# Reshaping a minibinder against a Kocuria polyketide cyclase

The starting design was a 79-residue minibinder, modelled lying along a strand of its target, a polyketide cyclase from Kocuria.

Target sequence: MAEDPEKQWQHSDSIDIVVEPEVLYDMVTNPKRIGEWSPICRGGEWKNSGTGKVGDVFTGRNVVGDVEWTTISEVLVADHPREFAWLVAPDLGGVARWSYIIEPTDNGSRLTETWHVLPTGREWLRKNRGEDAPDKRREAARRGIPETLAAIKRVAENEAANGC

Starting binder: MDEPLSEAERAFAEALEDMGVDPDDITEESTRKAVNAVFDKFGIDPFPEGFDVKLSGIDIGSPEGLAEMRARIRRHLRR

Here is the predicted structure of the unmutated complex.
């Protein structure tokens, strides 16, 4: 049975974290802290005195091997403490959408990280990166999202244990 | 001593060659396409906005950095 063609353009995963939703939201939406849990991004900054509201823009400094690049992202959703979503490369029309979704649990939170390539990004990838680019990008997300979630869990729970 | 091209630098040079682009004739568009080929080889997200990309510390989005990259490619491809 053929795989659903929409699955090549998206991935999500979840993890349970023993930290309250409000604390977790404030942590994961701070660009200056991204480097503490991202396998790729070394850190970021709000542009133009942004504070994490819809329409605010932040940068990310990224490294893989000897390739370094800066991403620019615009906040799409800032529904504290339940959802934070952003659009990568807004000036190109938005190539990818990421989100954190936070649901309360009996012992803390369930954090879901989502990623998917938007129609503009799909067209661009196939035209500019070749036919196997979707599979390579999806595989990177399938590895990276669980690593990021596990790192967020470690950072958040370690801070809660030390702060409390 | 002149260092060999890194994997990213070589991928960039190979992308230009595959497109038939002489290093002296690099444009913003051919740079963008070559960077995209490098990103694809390294399994990296879609090309970020602008040319704020460094290969082995060389900022190929600046005129100075691109000139340095062209010079390195010329030296290593010519032998």
């Amino acid at each position: 049975m053929a795989e659903d063609p929409e699955k090549q353009w998206q991935h999500s995963d979840s993890i349970d974290i023993v930290v309250e939703p409000e604390v977790l939201y404030d942590m994961v939406t701070n660009p200056k802290r991204i480097g503490e849990w991202s396998p790729i991004c070394r850190g970021g900054e709000w542009k133009n005195s942004g504070t994490g509201k819809v329409g605010d823009v932040f940068t990310g400094r990224n490294v893989v091997g000897d390739v370094e690049w800066t991403t620019i992202s615009e906040v799409l959703v800032a529904d504290h403490p339940r959802e934070f979503a952003w659009l990568v490369a807004p000036d190109l029309g938005g190539v990818a959408r990421w989100s954190y979704i936070i649901e309360p649990t009996d012992n803390g939170s369930r954090l879901t990280e989502t990623w998917h390539v938007l129609p503009t990004g799909r067209e661009w990838l196939r035209k500019n990166r070749g036919e196997d680019a979707p599979d390579k990008r999806r595989e990177a997300a399938r590895r990276g999202i669980p690593e990021t979630l596990a790192a967020i869990k470690r950072v958040a729970e370690n801070e809660a244990a030390n702060g409390c | 001593m002149d260092e060999p091209l890194s994997e990213a630098e070589r991928a960039f040079a190979e992308a230009l060659e595959d497109m038939g682009v002489d290093p002296d004739d690099i444009t913003e568009e051919s740079t963008r396409k070559a960077v995209n080929a490098v990103f694809d080889k390294f399994g990296i997200d879609p090309f970020p906005e602008g040319f704020d990309v460094k290969l082995s510390g060389i900022d190929i989005g600046s005129p100075e950095g691109l000139a340095e990259m062209r010079a390195r490619i010329r030296r290593h491809l010519r032998r």

The binder's Asp52, Lys54 and Ser56 paired backbone to backbone with target Thr70, Glu68 and Asp66. Its second helix and the following loop covered target Val67 and Trp69 and reached across to Trp124, Arg129 and Arg137. Every structure and outcome here was computed, with no laboratory measurement behind it.

Each candidate was built from the best design so far, called the reference, and compared with it. Mutated residues always belong to the binder.

## Candidate 1

The mutations p.Asn36Trp and p.Ile44Asp replaced a second-helix asparagine touching target Trp124 and Arg129 and a loop isoleucine nestled against target Val64, Val67 and Trp69. When they went into the binder, predicted affinity fell.

Trp36 kept the asparagine's contacts, but Asp44 left the hydrophobic patch, and binder Asp45 lost its salt bridge to target Arg137. A carboxylate probably suited that greasy surface poorly.

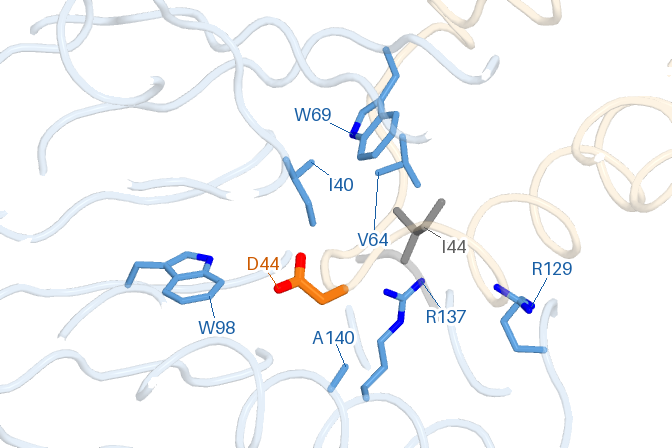
The p.Ile44Asp site with target Val64, Trp69 and Arg137, showing the old side chain in gray, the new in orange and target residues in blue. Only one of the repeated predictions is pictured each time, with dashes for its possible hydrogen bonds; a bond that most other predictions lack is treated as absent in the text.

## Candidate 2

This candidate combined p.Phe39Leu, p.Phe47Asn, p.Glu49Asp and p.Leu55Asn. Phe39 had rested on target Val67 and Trp69, and Leu55 on Val67; Phe47 grazed target Trp124 and Arg129, while Glu49 lay near target Asp91. Predicted affinity afterward was sharply reduced.

The binder could not be placed reliably. Shrinking or replacing several hydrophobic side chains may have removed too much anchoring.

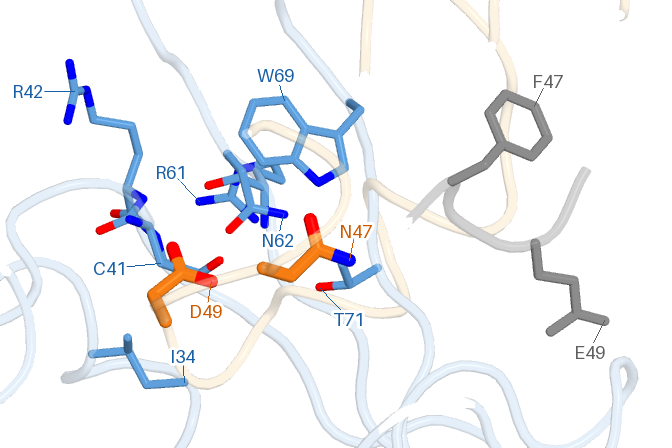
The p.Glu49Asp and p.Phe47Asn sites, with the variant overlaid on the earlier pose and target Arg42, Trp69 and Thr71 drawn.

## Candidate 3

Here p.Ala8Tyr changed a first-helix residue skimming target Asp66 and Val67, and p.Asp52Phe a loop residue hydrogen-bonded to target Thr70. The variant was predicted to be less able to bind.

Tyr8 spread over target residues Val64 through Val67, but Phe52 lost the backbone pairing, and binder Phe42 and Leu55 left Val67. The added bulk may have displaced existing contacts.

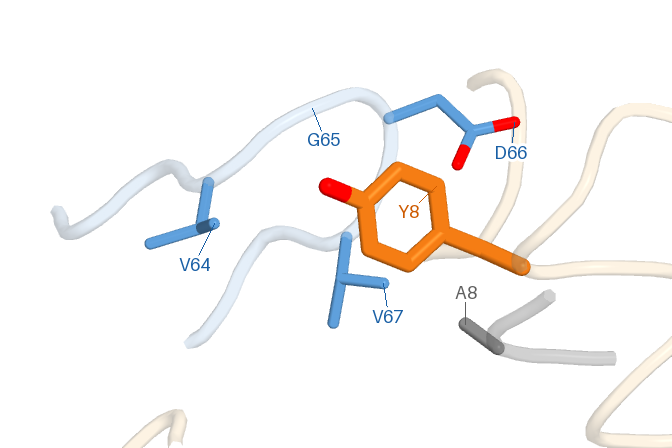
The p.Ala8Tyr site with target Val64, Gly65, Asp66 and Val67.

## Candidate 4

The mutations p.Asp52Ser and p.Ser56Ala flanked the binder's strand, where the old residues paired with target Thr70 and Asp66. Introduced into the reference, they produced essentially no change in computed binding and were not kept.

Both positions retained their backbone hydrogen bonds, suggesting that the main chain mattered more than the original side chains.

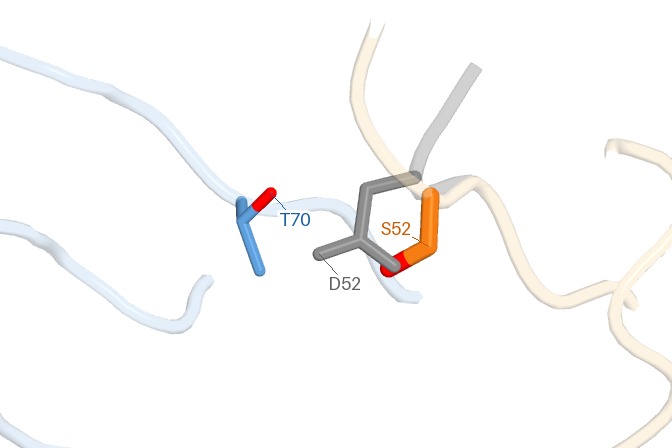
The p.Asp52Ser site beside target Thr70.

## Candidate 5

Next came p.Asn36Asp, at the contact with target Trp124 and Arg129, and p.Asp45Met, at the loop's salt bridge to target Arg137. When both went in, predicted affinity roughly held, and the reference stayed.

Asp36 gained a salt bridge to target Arg129, while Met45 gave up its bridge and lay against target Val117 and Arg137. The changes may have offset each other.

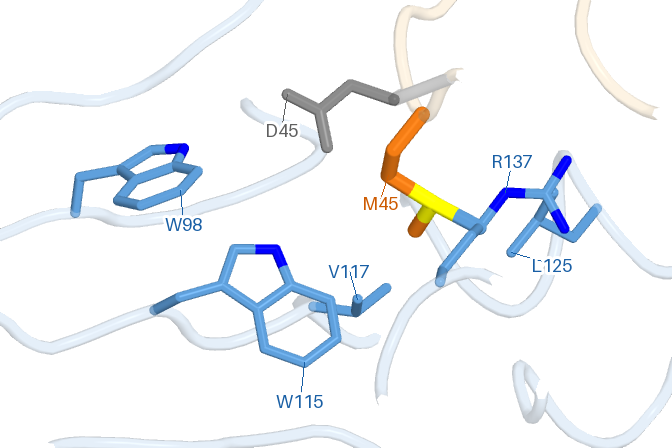
The p.Asp45Met site with target Val117 and Arg137.

## Candidate 6

This candidate paired p.Asn36Phe, again facing target Trp124 and Arg129, with p.Pro46Ala, whose loop proline had touched target Leu125. Modelled affinity after these mutations improved, making this the new reference.

Phe36 lay against target Trp124, Asn128 and Arg129, and Ala46 against target Trp69. Removing the rigid proline perhaps let the loop settle, although neither mutation was tested alone.

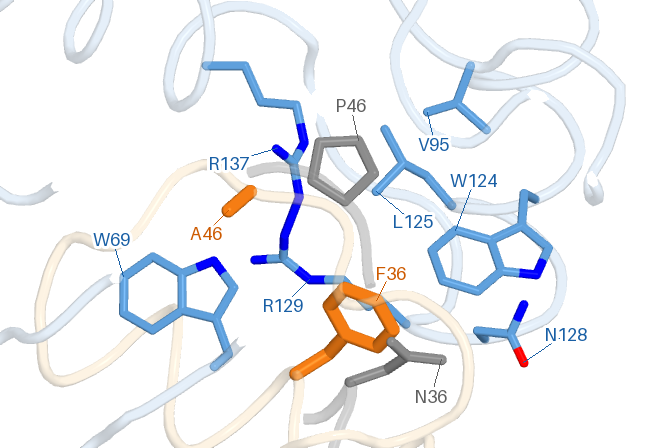
The p.Asn36Phe and p.Pro46Ala sites with target Trp69, Trp124, Leu125 and Arg129.

## Candidate 7

The mutations were p.Ser6Asn, p.Lys33Tyr, p.Asp45Glu and p.Ser56Arg. Both serines had hydrogen-bonded to target Asp66, Lys33 touched target Asn128, and Asp45 formed a salt bridge with target Arg137. The variant was expected to bind less well.

Tyr33 and Arg56 preserved their contacts. Asn6 lost its hydrogen bond, and Glu45 exchanged the salt bridge for a backbone hydrogen bond. Those polar losses might explain the decline.

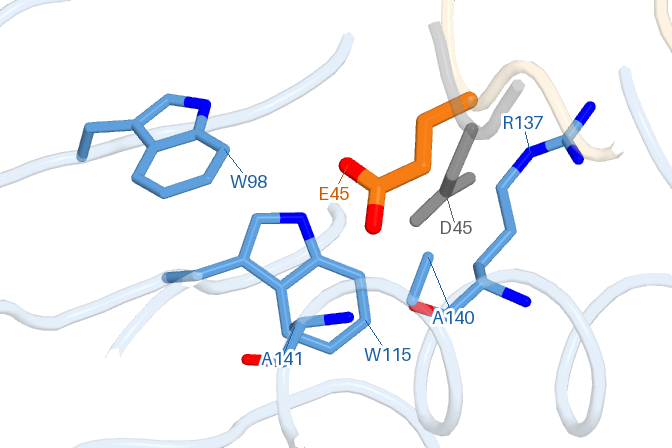
The p.Asp45Glu site with target Arg137 and Ala140.

## Candidate 8

In the second helix, p.Arg32His and p.Phe36Ser altered contacts with target Asn128 and, for Phe36, also Trp124 and Arg129. In the strand, p.Lys54Arg and p.Leu55His altered the partners of target Glu68 and Val67. Introduced into the reference, they produced a large loss in predicted binding.

His32 hardly reached the target, Ser36 touched only Arg129, and His55 had no lasting partner. Arg54 traded backbone pairing for a salt bridge to target Glu68, apparently too little to replace the lost packing.

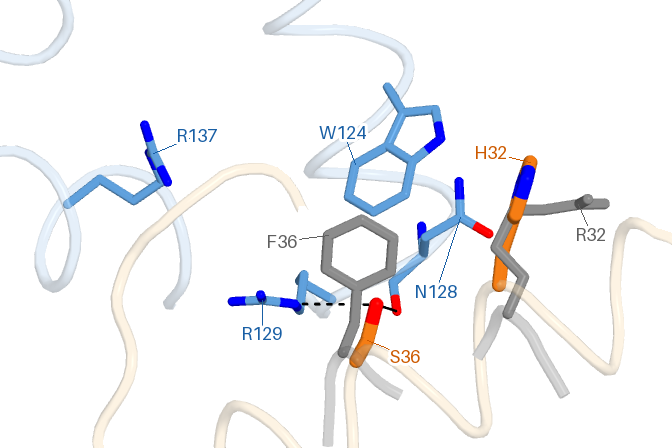
The p.Phe36Ser and p.Arg32His sites with target Trp124, Asn128 and Arg129.

## Candidate 9

This candidate carried p.Glu7Gln, p.Lys33Glu, p.Phe39Asp and p.Glu49Lys. Glu7 had brushed target Asp66, Lys33 touched target Asn128, Phe39 covered target Val67 and Trp69, and Glu49 met target Ile72 and Ala89. When the mutations went in, computed affinity fell steeply.

No dependable pose emerged. Putting a charge where Phe39 had covered hydrophobic surface was a plausible, though unisolated, cause.

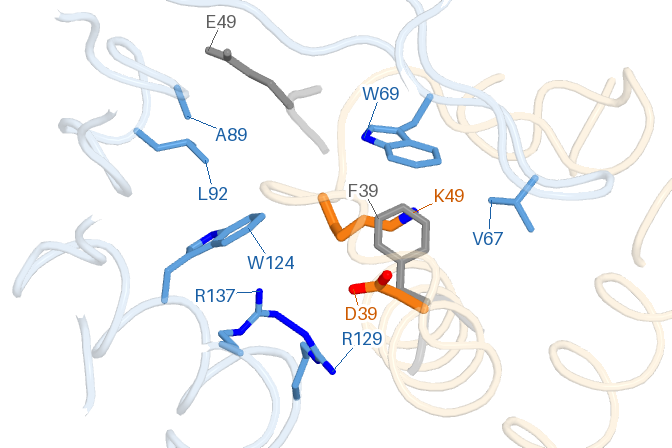
The p.Glu49Lys and p.Phe39Asp sites, with the variant overlaid on the earlier pose and target Val67, Trp69 and Ala89 drawn.

## Candidate 10

The loop mutations p.Ile44His and p.Asp45Leu changed neighbors that had contacted the target's Val64, Val67 and Trp69 patch and its Arg137 and Ala140, respectively. Predicted affinity afterward was reduced.

Leu45 reached additional target residues, including Trp98 and Trp115, but could not form the salt bridge, and His44 lost target Val67. The broader packing apparently did not compensate.

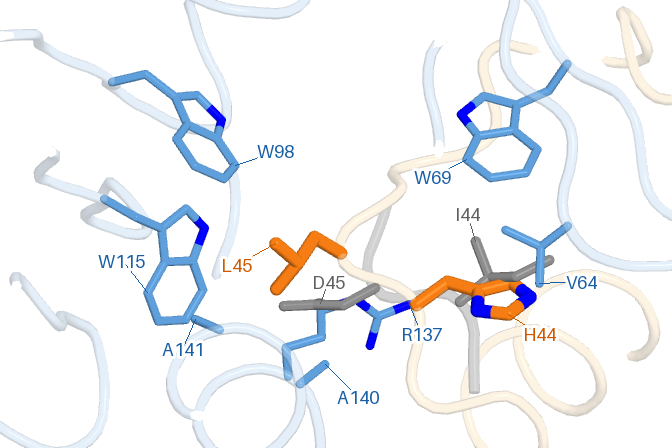
The p.Ile44His and p.Asp45Leu sites with target Trp69, Trp98, Trp115 and Arg137.

## Candidate 11

Here p.Phe39Pro replaced the ring covering target Val67 and Trp69, and p.Glu49Leu removed a negative charge near target Asp91. The variant was predicted to be far less able to bind.

Leu49 found target Leu92 and Trp124, but Pro39 made no stable contact, and binder Ile44 slipped off Val67. Proline probably both vacated the patch and strained the second helix.

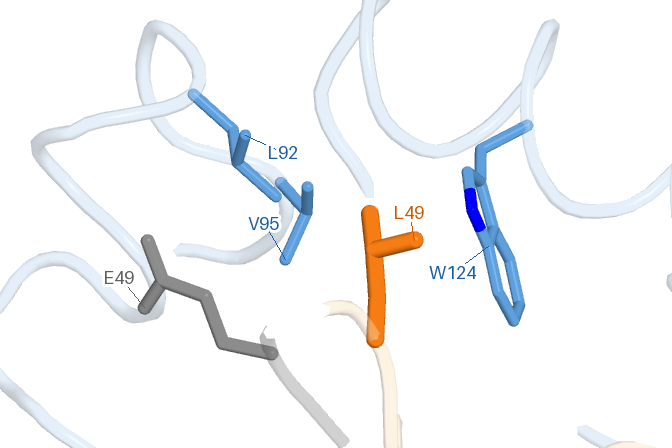
The p.Glu49Leu site with target Leu92, Val95 and Trp124, the old binder overlaid on the new pose.

## Candidate 12

The mutations p.Ala8Gly and p.Ala46Leu replaced one alanine skimming target Asp66 and Val67 and another resting on target Trp69. Introduced into the reference, they produced a large loss in modelled binding.

Gly8 gained a backbone hydrogen bond to Asp66 and Leu46 still touched Trp69, so the contacts did not explain the drop. Glycine may have loosened the first helix, or leucine crowded the loop.

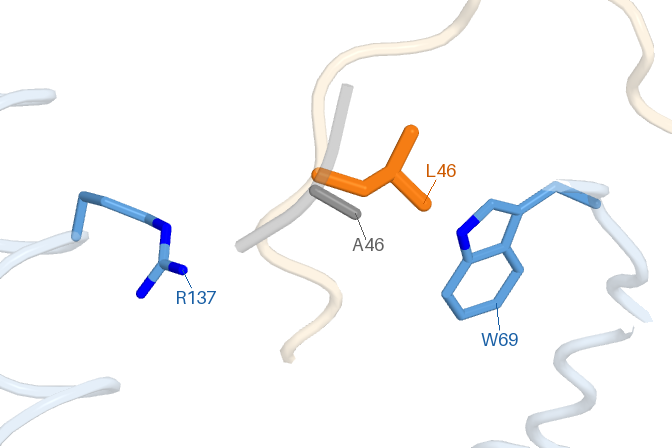
The p.Ala46Leu site with target Trp69 and Arg137.

## Candidate 13

This candidate combined p.Glu7Gln and p.Ala8Gln, both on the fringe near target Asp66, with p.Phe47Leu and p.Leu55Tyr. In the reference, Phe47 sat among target Val95, Gly121, Trp124 and Leu125, and Leu55 against target Val67. When these went in, predicted affinity dropped sharply.

The binder's placement became uncertain. Leucine may have underfilled the phenylalanine's pocket, or tyrosine fitted poorly on the strand.

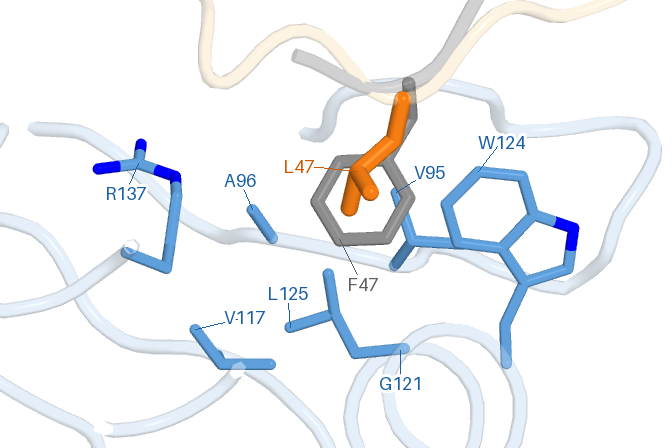
The p.Phe47Leu site with target Val95, Gly121, Trp124 and Leu125.

## Candidate 14

Next, p.Ser6Asp changed a hydrogen-bond partner of target Asp66, and p.Asp40Tyr a second-helix acid bridging to target Arg129 and Lys136. Computed affinity after the pair was reduced.

Asp6 put negative charge beside Asp66, while Tyr40 touched both basic residues without salt bridges. Both changes likely worsened the charge match.

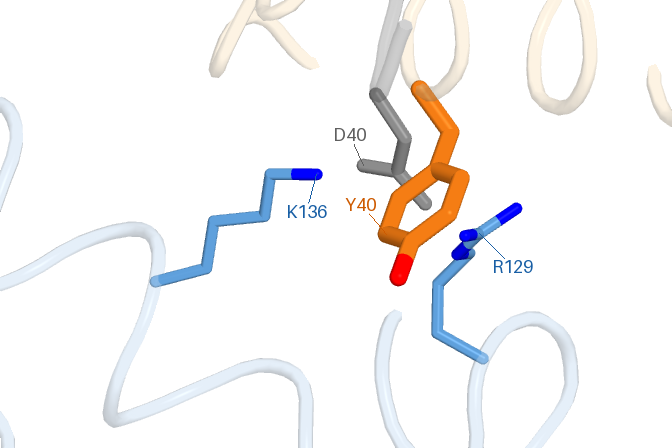
The p.Asp40Tyr site with target Arg129 and Lys136.

## Candidate 15

The loop mutations p.Ala46Lys and p.Glu49Gln replaced the alanine on target Trp69 and the glutamate near target Asp91. The variant was expected to leave the binder less able to bind.

Lys46 kept Trp69 and added a backbone hydrogen bond to target Arg129, while Gln49 hydrogen-bonded to Asp91. These favorable-looking contacts left the result unexplained, though position 46 may prefer something small.

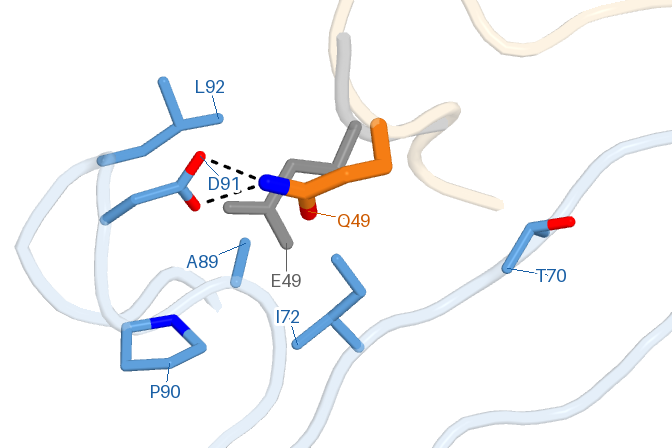
The p.Glu49Gln site with target Ile72, Ala89 and Asp91.

## Candidate 16

Here the reversion p.Phe36Asn joined p.Asp45Glu, p.Pro48Ala and p.Phe51Arg in the loop. Phe36 had touched target Trp124, Asn128 and Arg129, Asp45 bridged to target Arg137, Pro48 rested on target Trp69, and Phe51 had no consistent partner. Introduced together, they produced a gain in predicted binding, and this candidate became the reference.

Arg51 formed a salt bridge with target Asp91, and Glu45 with target Arg129, while Asn36 and Ala48 packed less than their predecessors. Better charge pairing plausibly helped. Glu45 had made no such bridge in candidate 7, so its role seemed to depend on its neighbors.

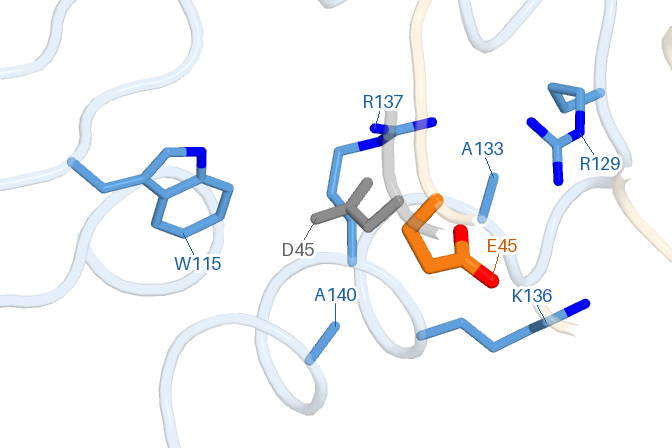
The p.Asp45Glu site with target Arg129, Lys136, Arg137 and Ala140.

## Candidate 17

The mutations p.Arg32Glu and p.Asn36Asp made the second helix more acidic. Arg32 had hydrogen-bonded to target Asn128, near Lys127, and Asn36 touched target Arg129. When both went in, modelled affinity fell.

Glu32 lost steady contact. Asp36 bridged to Arg129, but binder Ile44, Glu45 and Ala46 all lost their bonds to that arginine, suggesting that the new acid competed with the loop.

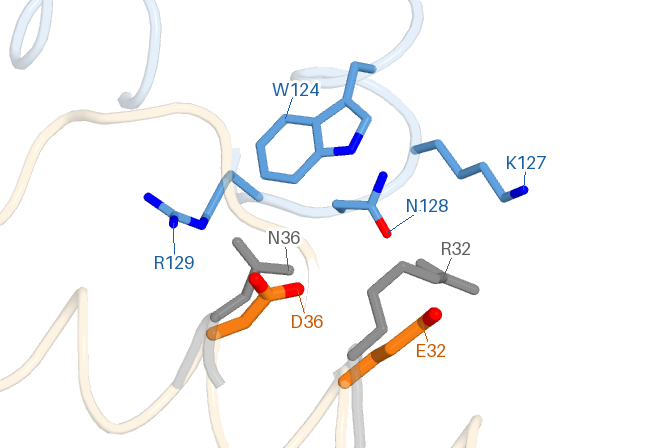
The p.Asn36Asp and p.Arg32Glu sites with target Lys127, Asn128 and Arg129.

## Candidate 18

This candidate paired p.Gly50Val, at a loop position without a regular partner, with p.Asp52Tyr, at the backbone pairing with target Thr70. Predicted affinity afterward improved, and both mutations were kept.

Val50 remained unengaged. Tyr52 lay against target Thr70 and Ile72 and, unlike Phe52 in candidate 3, preserved the backbone bond. Binder Phe47 also reached target Val117. Added packing, a stiffer loop or both could have contributed.

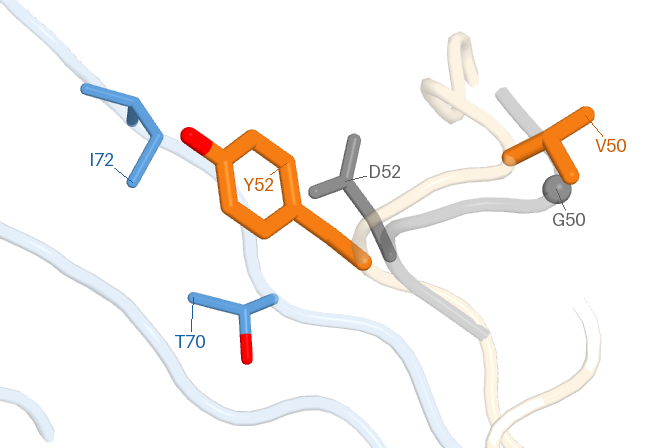
The p.Asp52Tyr and p.Gly50Val sites with target Thr70 and Ile72.

## What this target wants from a binder

Candidate 18 was the best design overall, predicted to bind far better than the start. It carried p.Asp45Glu, p.Pro46Ala, p.Pro48Ala, p.Gly50Val, p.Phe51Arg and p.Asp52Tyr.

Final binder: MDEPLSEAERAFAEALEDMGVDPDDITEESTRKAVNAVFDKFGIEAFAEVRYVKLSGIDIGSPEGLAEMRARIRRHLRR

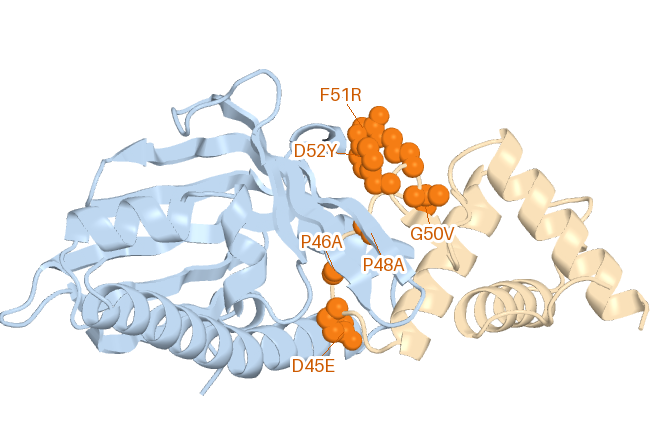
The whole final complex, with the target pale blue, the binder pale orange and side chains that differ from the start as orange spheres.

Because mutations always came in groups, preferences at single positions remain inferences. The predictions favored a hydrophobic center: binder Phe39, Phe42, Ile44 and Leu55 over the target's Val64, Val67 and Trp69 patch, and binder Phe47 among target Val95, Val117, Trp124 and Leu125. Alongside it, they favored a small alanine at binder position 46 and intact backbone pairing at 52, 54 and 56, with room for an aromatic ring at 52 provided that pairing survived.

Around the rim, they favored complementary polar groups: acids at binder positions 40 and 45 facing target Arg129, arginine at 51 facing target Asp91, and a neutral serine at 6 facing target Asp66. Position 36 showed no simple preference.

The predictions argued against charge or proline at binder position 39, polar replacements at 44, 47 or 55, bulk at 46, and extra acids that face target Asp66 or compete for Arg129. New contacts seldom appeared to pay when they came at the expense of the hydrophobic center or the backbone pairing.